# Redesigning a nanobody against a Vibrionaceae universal stress protein

Target, a universal stress protein from Vibrionaceae: MTYQHILVAVDLSEDSHILVGKGAALAEKLGAKLSLIHIDTNYAELYTGLIDINMAEAQYRMADHAQEQLQDLAKKANYPVTHTFVGSGDLSDEICNTIKQSDVDLMICGHHQDFWSKILSSTKQLINHTPVDLLMVPLH

Starting nanobody, numbered sequentially along the chain: EVQLVESGGGLVQAGGSLRLSCAASGSISNVKLAGWYRQAPGKQRVVVASINSDGRTAYSNSVKGRFTISRDNAKNTVYLQMNSLKPEDTAVYYCWLNYYSGFWYWGQGTQVTVSS

The predicted pose of the binder on its target:
């Protein structure tokens, strides 16, 4: 049995290309699909009960910028990227839902990144409820 | 994955109307915030309308009173009714959705051209 869909989770730091490169190389050797995800944990909350066009534009611009950075990483991956995902909010639920909906069987993420320290605090939920292998890559 | 497909763009004379549609490949009942932005050549992207899950809407000053955003959860579609169109409304119009799950999705855009 080999992996069929690899998800690389990135914080869009300078080291994100290392994770994407590792995911792409592995996906190429296995003939697997490759997807990228970024979750913005910025708490500039959309005010859904109080609509303001300026706040909607600010949230849109943050998400649109993250999407552009993911697409740039995807172009440099040397392997086709099937999906790019941008999310904001609670990381554990969003990642679990993405894994289930996309049939992801391997997730690659970085060790010691500030973004990923929040993911690690919710790793128990992933391990207990999601049949996915996790590859932790040291970065610096 | 949710895919968004815009339609309804085209060429129209000033003073005319168009209705843009944004069809989602999945349910939009859990969409927290939806909107439309436009980009004219060489210009910055600008959000022109948004609608939340409660149906409350917001508009930029440049389109307020002329454009109406709406959503039809049964058809998984978000609309932009554009009335009293002006040449400065000429742009590529894009829809976007942000779900309560946190995910963002973008369409590929539809061209609107308003001739004088």
């Amino acid at each position: 049995m080999t992996y069929q869909h690899i998800l690389v989770a990135v914080d869009l730091s300078e080291d994100s290309h290392i994770l994407v490169g590792k995911g792409a190389a592995l996906a190429e050797k296995l003939g697997a699909k490759l997807s990228l995800i970024h979750i913005d944990t910025n708490y500039a909350e959309l005010y859904t009960g109080l609509i303001d066009i300026n706040m909607a534009e600010a949230q849109y611009r943050m998400a649109d910028h993250a999407q552009e950075q993911l697409q740039d990483l995807a172009k440099k991956a040397n392997y086709p990227v099937t999906h790019t995902f941008v999310g904001s909010g609670d990381l554990s639920d969003e990642i679990c839902n993405t894994i289930k909906q996309s049939d992801v069987d391997l997730m690659i993420c970085g060790h010691h990144q500030d973004f990923w320290s929040k993911i690690l605090s919710s790793t128990k939920q992933l391990i207990n409820h999601t049949p996915v292998d996790l590859l932790m890559v040291p970065l610096h | 994955e949710v895919q968004l497909v815009e339609s309804g763009g085209g060429l129209v004379q000033a003073g005319g109307s168009l209705r843009l549609s944004c069809a989602a490949s999945g349910s939009i009942s859990n969409v927290k915030l939806a909107g439309w932005y436009r980009q004219a050549p060489g210009k910055q992207r600008v959000v022109v309308a948004s609608i939340n899950s409660d149906g409350r809407t917001a508009y930029s000053n440049s389109v307020k009173g002329r454009f109406t955003i709406s959503r039809d959860n049964a058809k998984n579609t978000v609309y932009l009714q554009m009335n009293s169109l002006k040449p400065e409304d000429t742009a590529v119009y894009y829809c976007w959705l942000n779900y309560y799950s946190g995910f963002w999705y973008w369409g590929q855009g539809t061209q609107v051209t308003v001739s004088s």

Every structure and outcome here is computed from a predicted binding interface, and none is measured.

## 1. N52->H/S101->G/W104->A

In the binder, N52 of CDR2 grazes the target's G49 and I51, and S101 of CDR3 grazes E94. W104, also in CDR3, lies against target Q59, Y60, A63 and V86, with a backbone hydrogen bond to V86 and another hydrogen bond to S88.

The predicted affinity of this variant comes out far behind that of the starting sequence, which remains the working design. The model cannot place the variant reliably. Losing the large indole is the obvious suspect, but the swaps arrive together and cannot be judged separately.

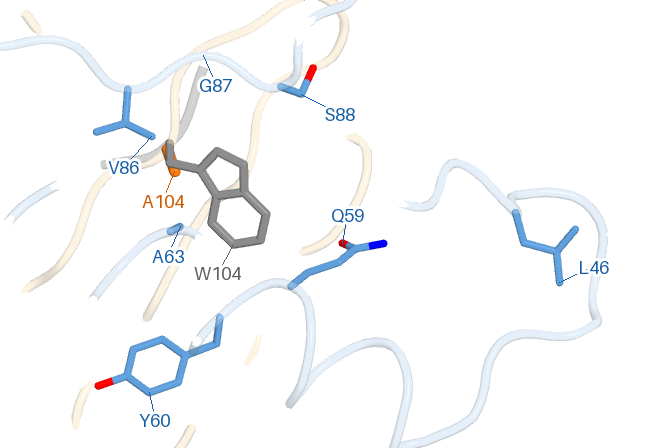
W104->A near target Q59, Y60, A63, V86 and S88, with the old side chain gray, the new one orange and target residues blue. Dashes in these pictures mark polar contacts in a single prediction; a bond that most other predictions lack is treated as absent in the text.

## 2. W104->Y

This swap changes only the binder's W104, whose ring spans the target helix at Q59, Y60 and A63 and the strand at V86.

The binder ends up with much weaker predicted binding, and W104 stays. No dependable complex emerges. Tyrosine is aromatic and can donate a hydrogen bond, but its ring is smaller and its donor sits elsewhere, so the site probably needs the particular shape of tryptophan.

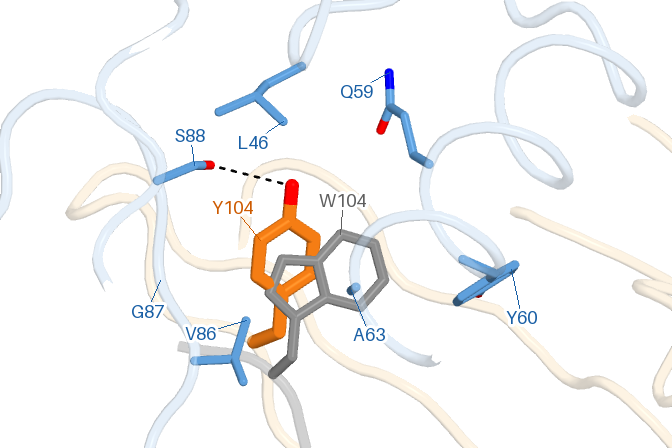
W104->Y beside target Q59, Y60, A63, V86 and S88.

## 3. G102->K

G102, in the binder's CDR3, makes a backbone-to-backbone hydrogen bond with S88 of the target strand.

If lysine goes in here, binding is expected to drop sharply, so the glycine is kept. The variant's position on the target is uncertain. Such close backbone pairing may leave little room for a side chain, or may require angles that glycine adopts most easily.

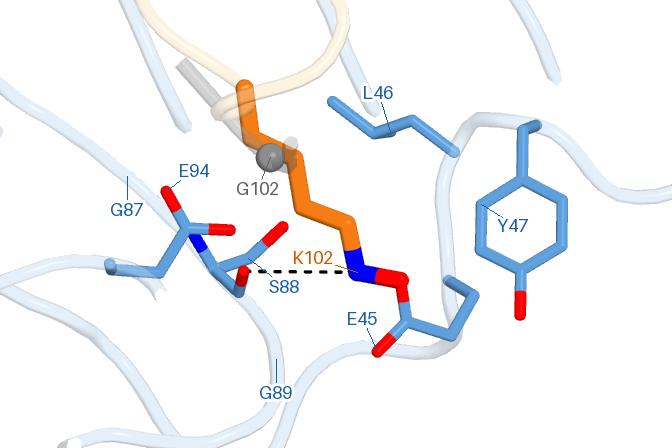
G102->K near target G87, S88, G89 and E94.

## 4. L33->Y/N98->L/F103->N

The binder's L33, in CDR1, rests on target I51 and A56. In CDR3, N98 only brushes S88, while F103 sits against I37, F85 and E94.

Predicted binding is greatly diminished by these swaps, and none is retained. There is no trustworthy structure to inspect. A small amide would be a poor partner for the nonpolar I37 and F85, and tyrosine might crowd position 33, but neither idea is tested alone.

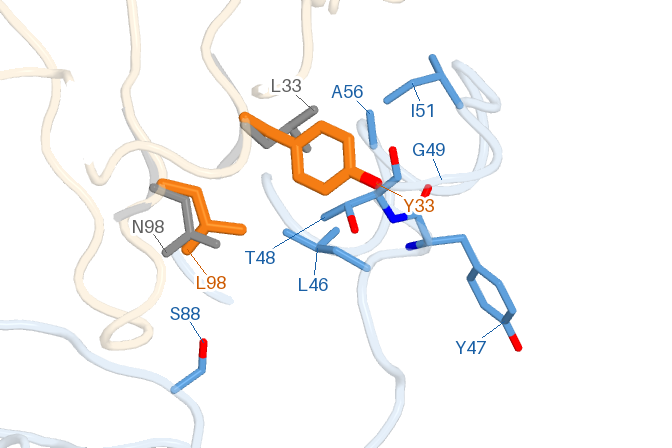
L33->Y and N98->L, laid onto the working design's pose near target I51, A56 and S88.

## 5. G102->P

This design puts proline at binder position 102, where glycine pairs its backbone with target S88.

For this variant, predicted affinity falls far below the working design's, and G102 remains. Again the model finds no convincing arrangement. Proline has no backbone NH and restricts the chain's angles. Taken with the lysine result, this suggests that the loop needs glycine's small size or conformational freedom to meet the strand.

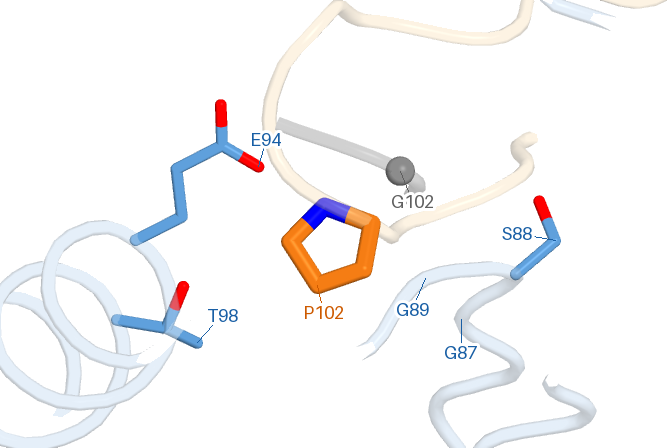
G102->P beside target G87, S88 and G89.

## 6. L33->R

The binder's L33 makes nonpolar contact with I51 in a target loop and A56 in the adjoining helix.

The arginine variant comes out far behind in computed affinity and is set aside. It cannot be positioned with confidence. A long, charged side chain is probably costly on this greasy patch, where it would shed water without an obvious partner for its charge.

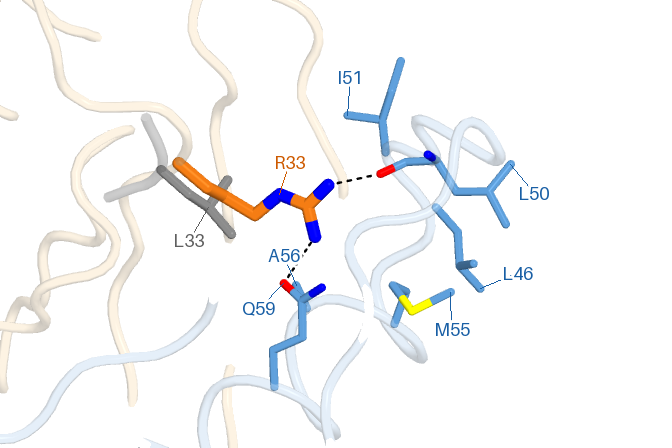
L33->R near target L50, I51, A56 and Q59.

## 7. S101->D

The binder's S101 sits at the edge of the interface, just within reach of target E94.

With aspartate, the binder ends up binding worse in the prediction, so serine stays. D101 makes the same marginal contact with E94. Repulsion between the carboxylates is a plausible cause, although the contacts themselves show no difference.

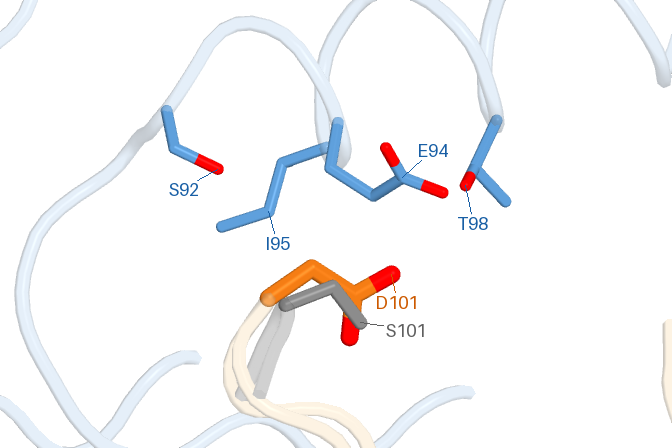
S101->D near target S92, E94, I95 and T98.

## 8. R56->I

R56, in the binder's CDR2, donates a hydrogen bond to the backbone of target G49.

If isoleucine replaces it, binding is expected to stay about flat, and the working design keeps R56. I56 leans on target L50 instead, and elsewhere the binder's K32 gains a salt bridge to E45. The new contacts may simply offset the lost hydrogen bond, suggesting that this position tolerates quite different chemistry.

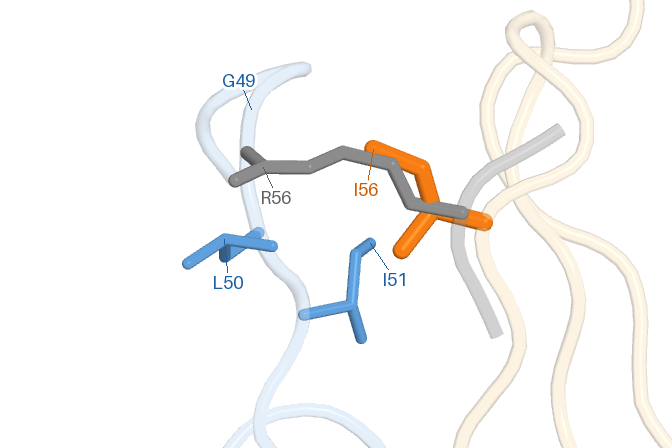
R56->I beside target G49, L50 and I51.

## 9. S101->A

This swap removes the hydroxyl from the binder's S101, which has only a glancing contact with target E94.

Modelled binding is diminished, and the swap is dropped. The variant has no reliable placement, which so faint a contact does not explain. Since aspartate also loses ground, charge cannot be the whole story at this position; the residue may also influence the shape of CDR3.

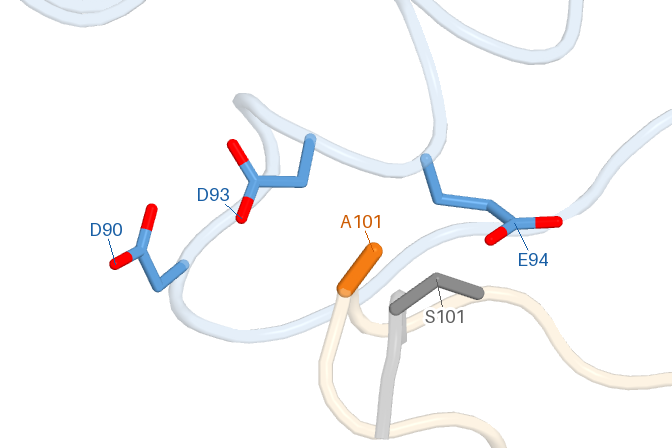
S101->A near target D90, D93 and E94.

## 10. W96->I

W96, at the base of the binder's CDR3, lies against Y60 on the target helix.

For the isoleucine variant, predicted affinity rises, and it becomes the working design. I96 still touches Y60, but the surroundings rearrange. Y60 gains hydrogen bonds to the backbone of binder A34 and G35, and loses contact with the framework's Y37 and W106. The binder's L33 shifts from A56 to Y60. The smaller side chain probably lets the tyrosine settle toward CDR1, where backbone groups can satisfy its hydroxyl.

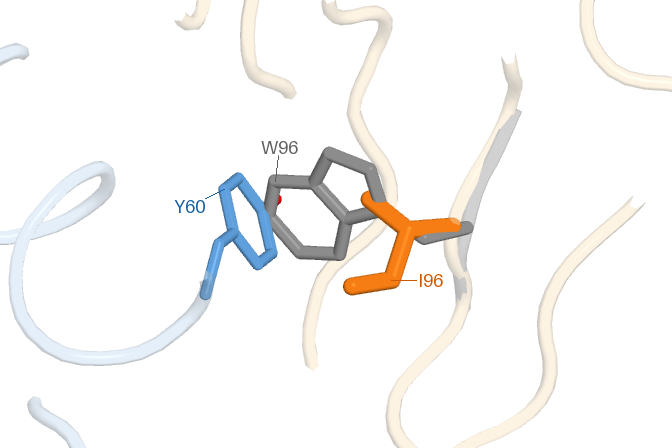
W96->I beside target Y60.

## 11. G35->L

In the working design, G35 of the binder's CDR1 hydrogen bonds to target Y60 through its backbone.

The leucine variant's predicted affinity comes out far behind, so G35 is kept. L35 only skims A56 and Y60. The tyrosine loses its hydrogen bonds to binder positions 34, 35 and 50, along with its contact with L33, and returns to Y37. Leucine seems to fill the space that Y60 needs in order to reach those polar partners.

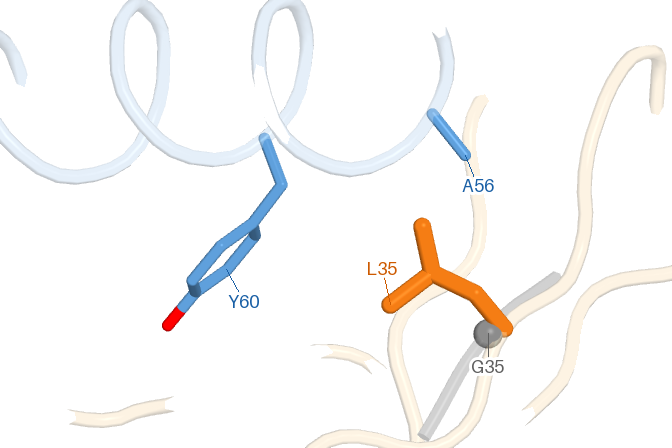
G35->L near target A56 and Y60.

## 12. L33->I/Y100->L/S101->H

The binder's L33 now rests on target Y60. In CDR3, Y100 lightly touches L91 and E94, and S101 grazes those residues as well as I95 and T98.

With these swaps the binder ends up binding better in the model, and all are carried forward. I33 reaches both A56 and Y60, while L100 has no lasting contact with the target. H101 lies against D90 and hydrogen bonds to its backbone. The binder's F103 trades contact with I95 for L91 and E94. Better nonpolar fit at 33 and a new polar anchor at 101 are both plausible contributions, but no swap can take the credit alone.

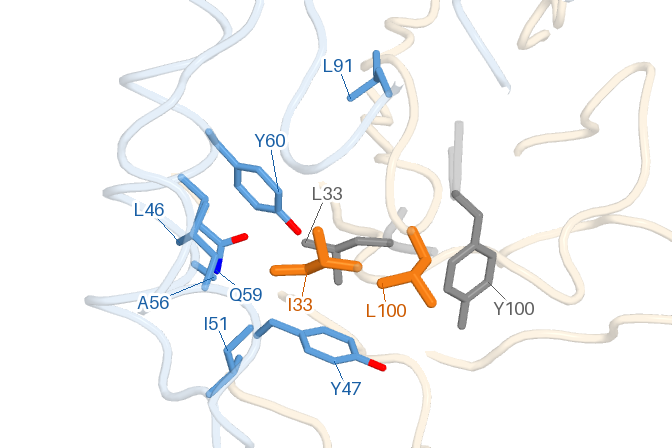
L33->I and Y100->L with target I51, A56, Y60 and L91.

## 13. L100->G

L100, in the binder's CDR3, makes no persistent contact with the target.

If it becomes glycine, binding is expected to go down steeply, so leucine stays. The model no longer settles on a complex, and direct contacts offer no explanation. Tyrosine and leucine both support a bound structure, so a substantial side chain may help organize the loop, whereas glycine may leave it too floppy.

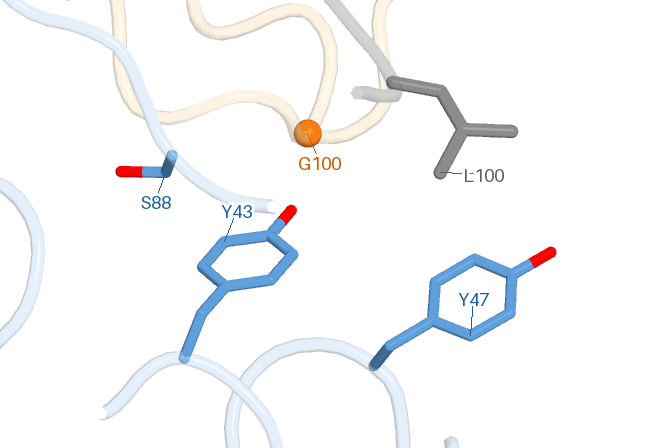
L100->G, laid onto the working design's pose near target Y43, Y47 and S88.

## 14. K32->R

The binder's K32, in CDR1, makes only faint contact with target Y43, Y47 and Q59.

Predicted binding is enhanced by arginine, which joins the working design. R32 hydrogen bonds to Q59, while the framework's R45 loses some packing against target D64 but keeps its salt bridge. The guanidinium group preserves the positive charge and offers longer reach and more donors, which probably suits the glutamine's amide.

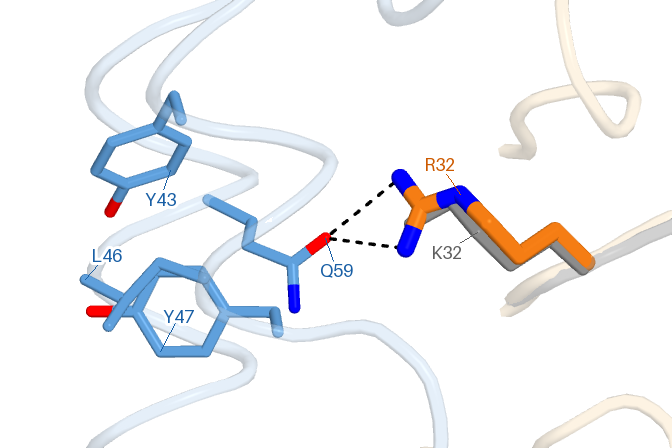
K32->R near target Y43, Y47 and Q59.

## 15. I96->Y/N98->G/F103->I

Within the binder's CDR3, I96 contacts target Y60, N98 brushes S88, and F103 covers I37, F85, L91 and E94.

For this variant, computed affinity falls far below the working design's, and the swaps are discarded. Y96 still meets Y60, but the binder loses the R32 hydrogen bond to Q59 and the contacts of I33 and A34 with Y60, which moves back against Y37. G98 makes no stable contact. I103 touches F85 and V86 and hydrogen bonds to E94 through its backbone, but gives up I37 and L91. Restored bulk at 96 and reduced coverage at 103 could both hurt, and new contact between binder V47 and target E57 evidently does not compensate.

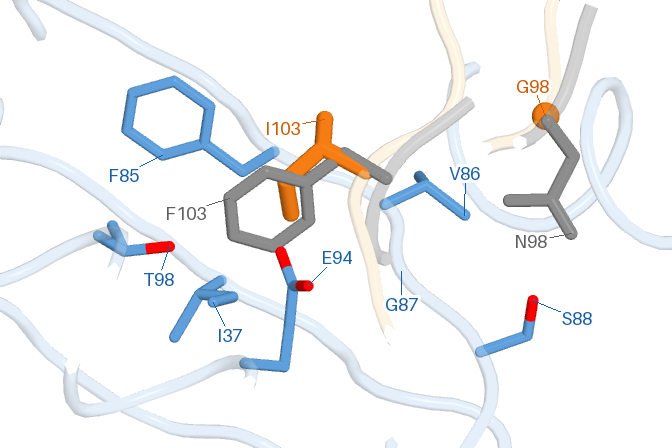
F103->I and N98->G near target I37, F85, V86, S88 and E94.

## What this target wants

The best design is design 14, carrying K32->R/L33->I/W96->I/Y100->L/S101->H. Its interface is modelled with confidence, and its predicted binding is far better than the starting nanobody's.

Final sequence: EVQLVESGGGLVQAGGSLRLSCAASGSISNVRIAGWYRQAPGKQRVVVASINSDGRTAYSNSVKGRFTISRDNAKNTVYLQMNSLKPEDTAVYYCILNYLHGFWYWGQGTQVTVSS

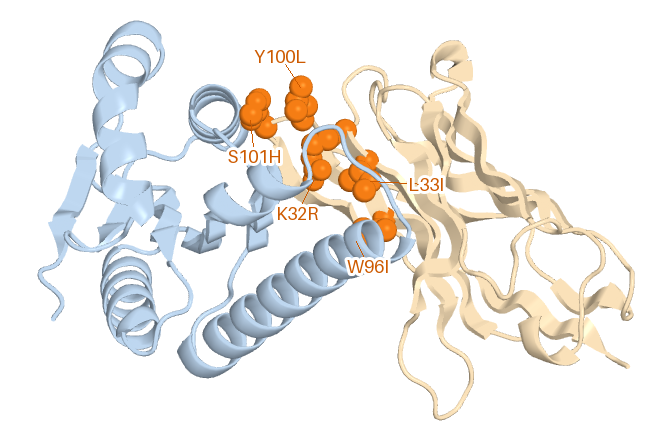
The final complex, with the target pale blue, the binder pale orange and side chains that differ from the start as orange spheres.

The predictions favor a CDR3 that pairs its backbone with the target strand at V86 and S88. That means glycine at binder position 102 and tryptophan at 104, bridging strand and helix. Phenylalanine at 103 covers target I37, F85 and L91, though it is only ever replaced alongside other swaps.

They also favor room around target Y60: isoleucine rather than tryptophan at binder position 96, glycine at 35, and an aliphatic residue at 33, with S50 and the CDR1 backbone supplying hydrogen bonds. At the margins, arginine at 32 reaches Q59, and histidine at 101 reaches D90, although its separate benefit is unproven. The framework's R45, V47 and W106 add contacts along the helix but are untested.

The changes to avoid, by these predictions, are a smaller ring at 104, lysine or proline at 102, bulk at 35, arginine at 33, aspartate or alanine at 101, and glycine at 100, where the side chain appears to matter without steadily touching the target.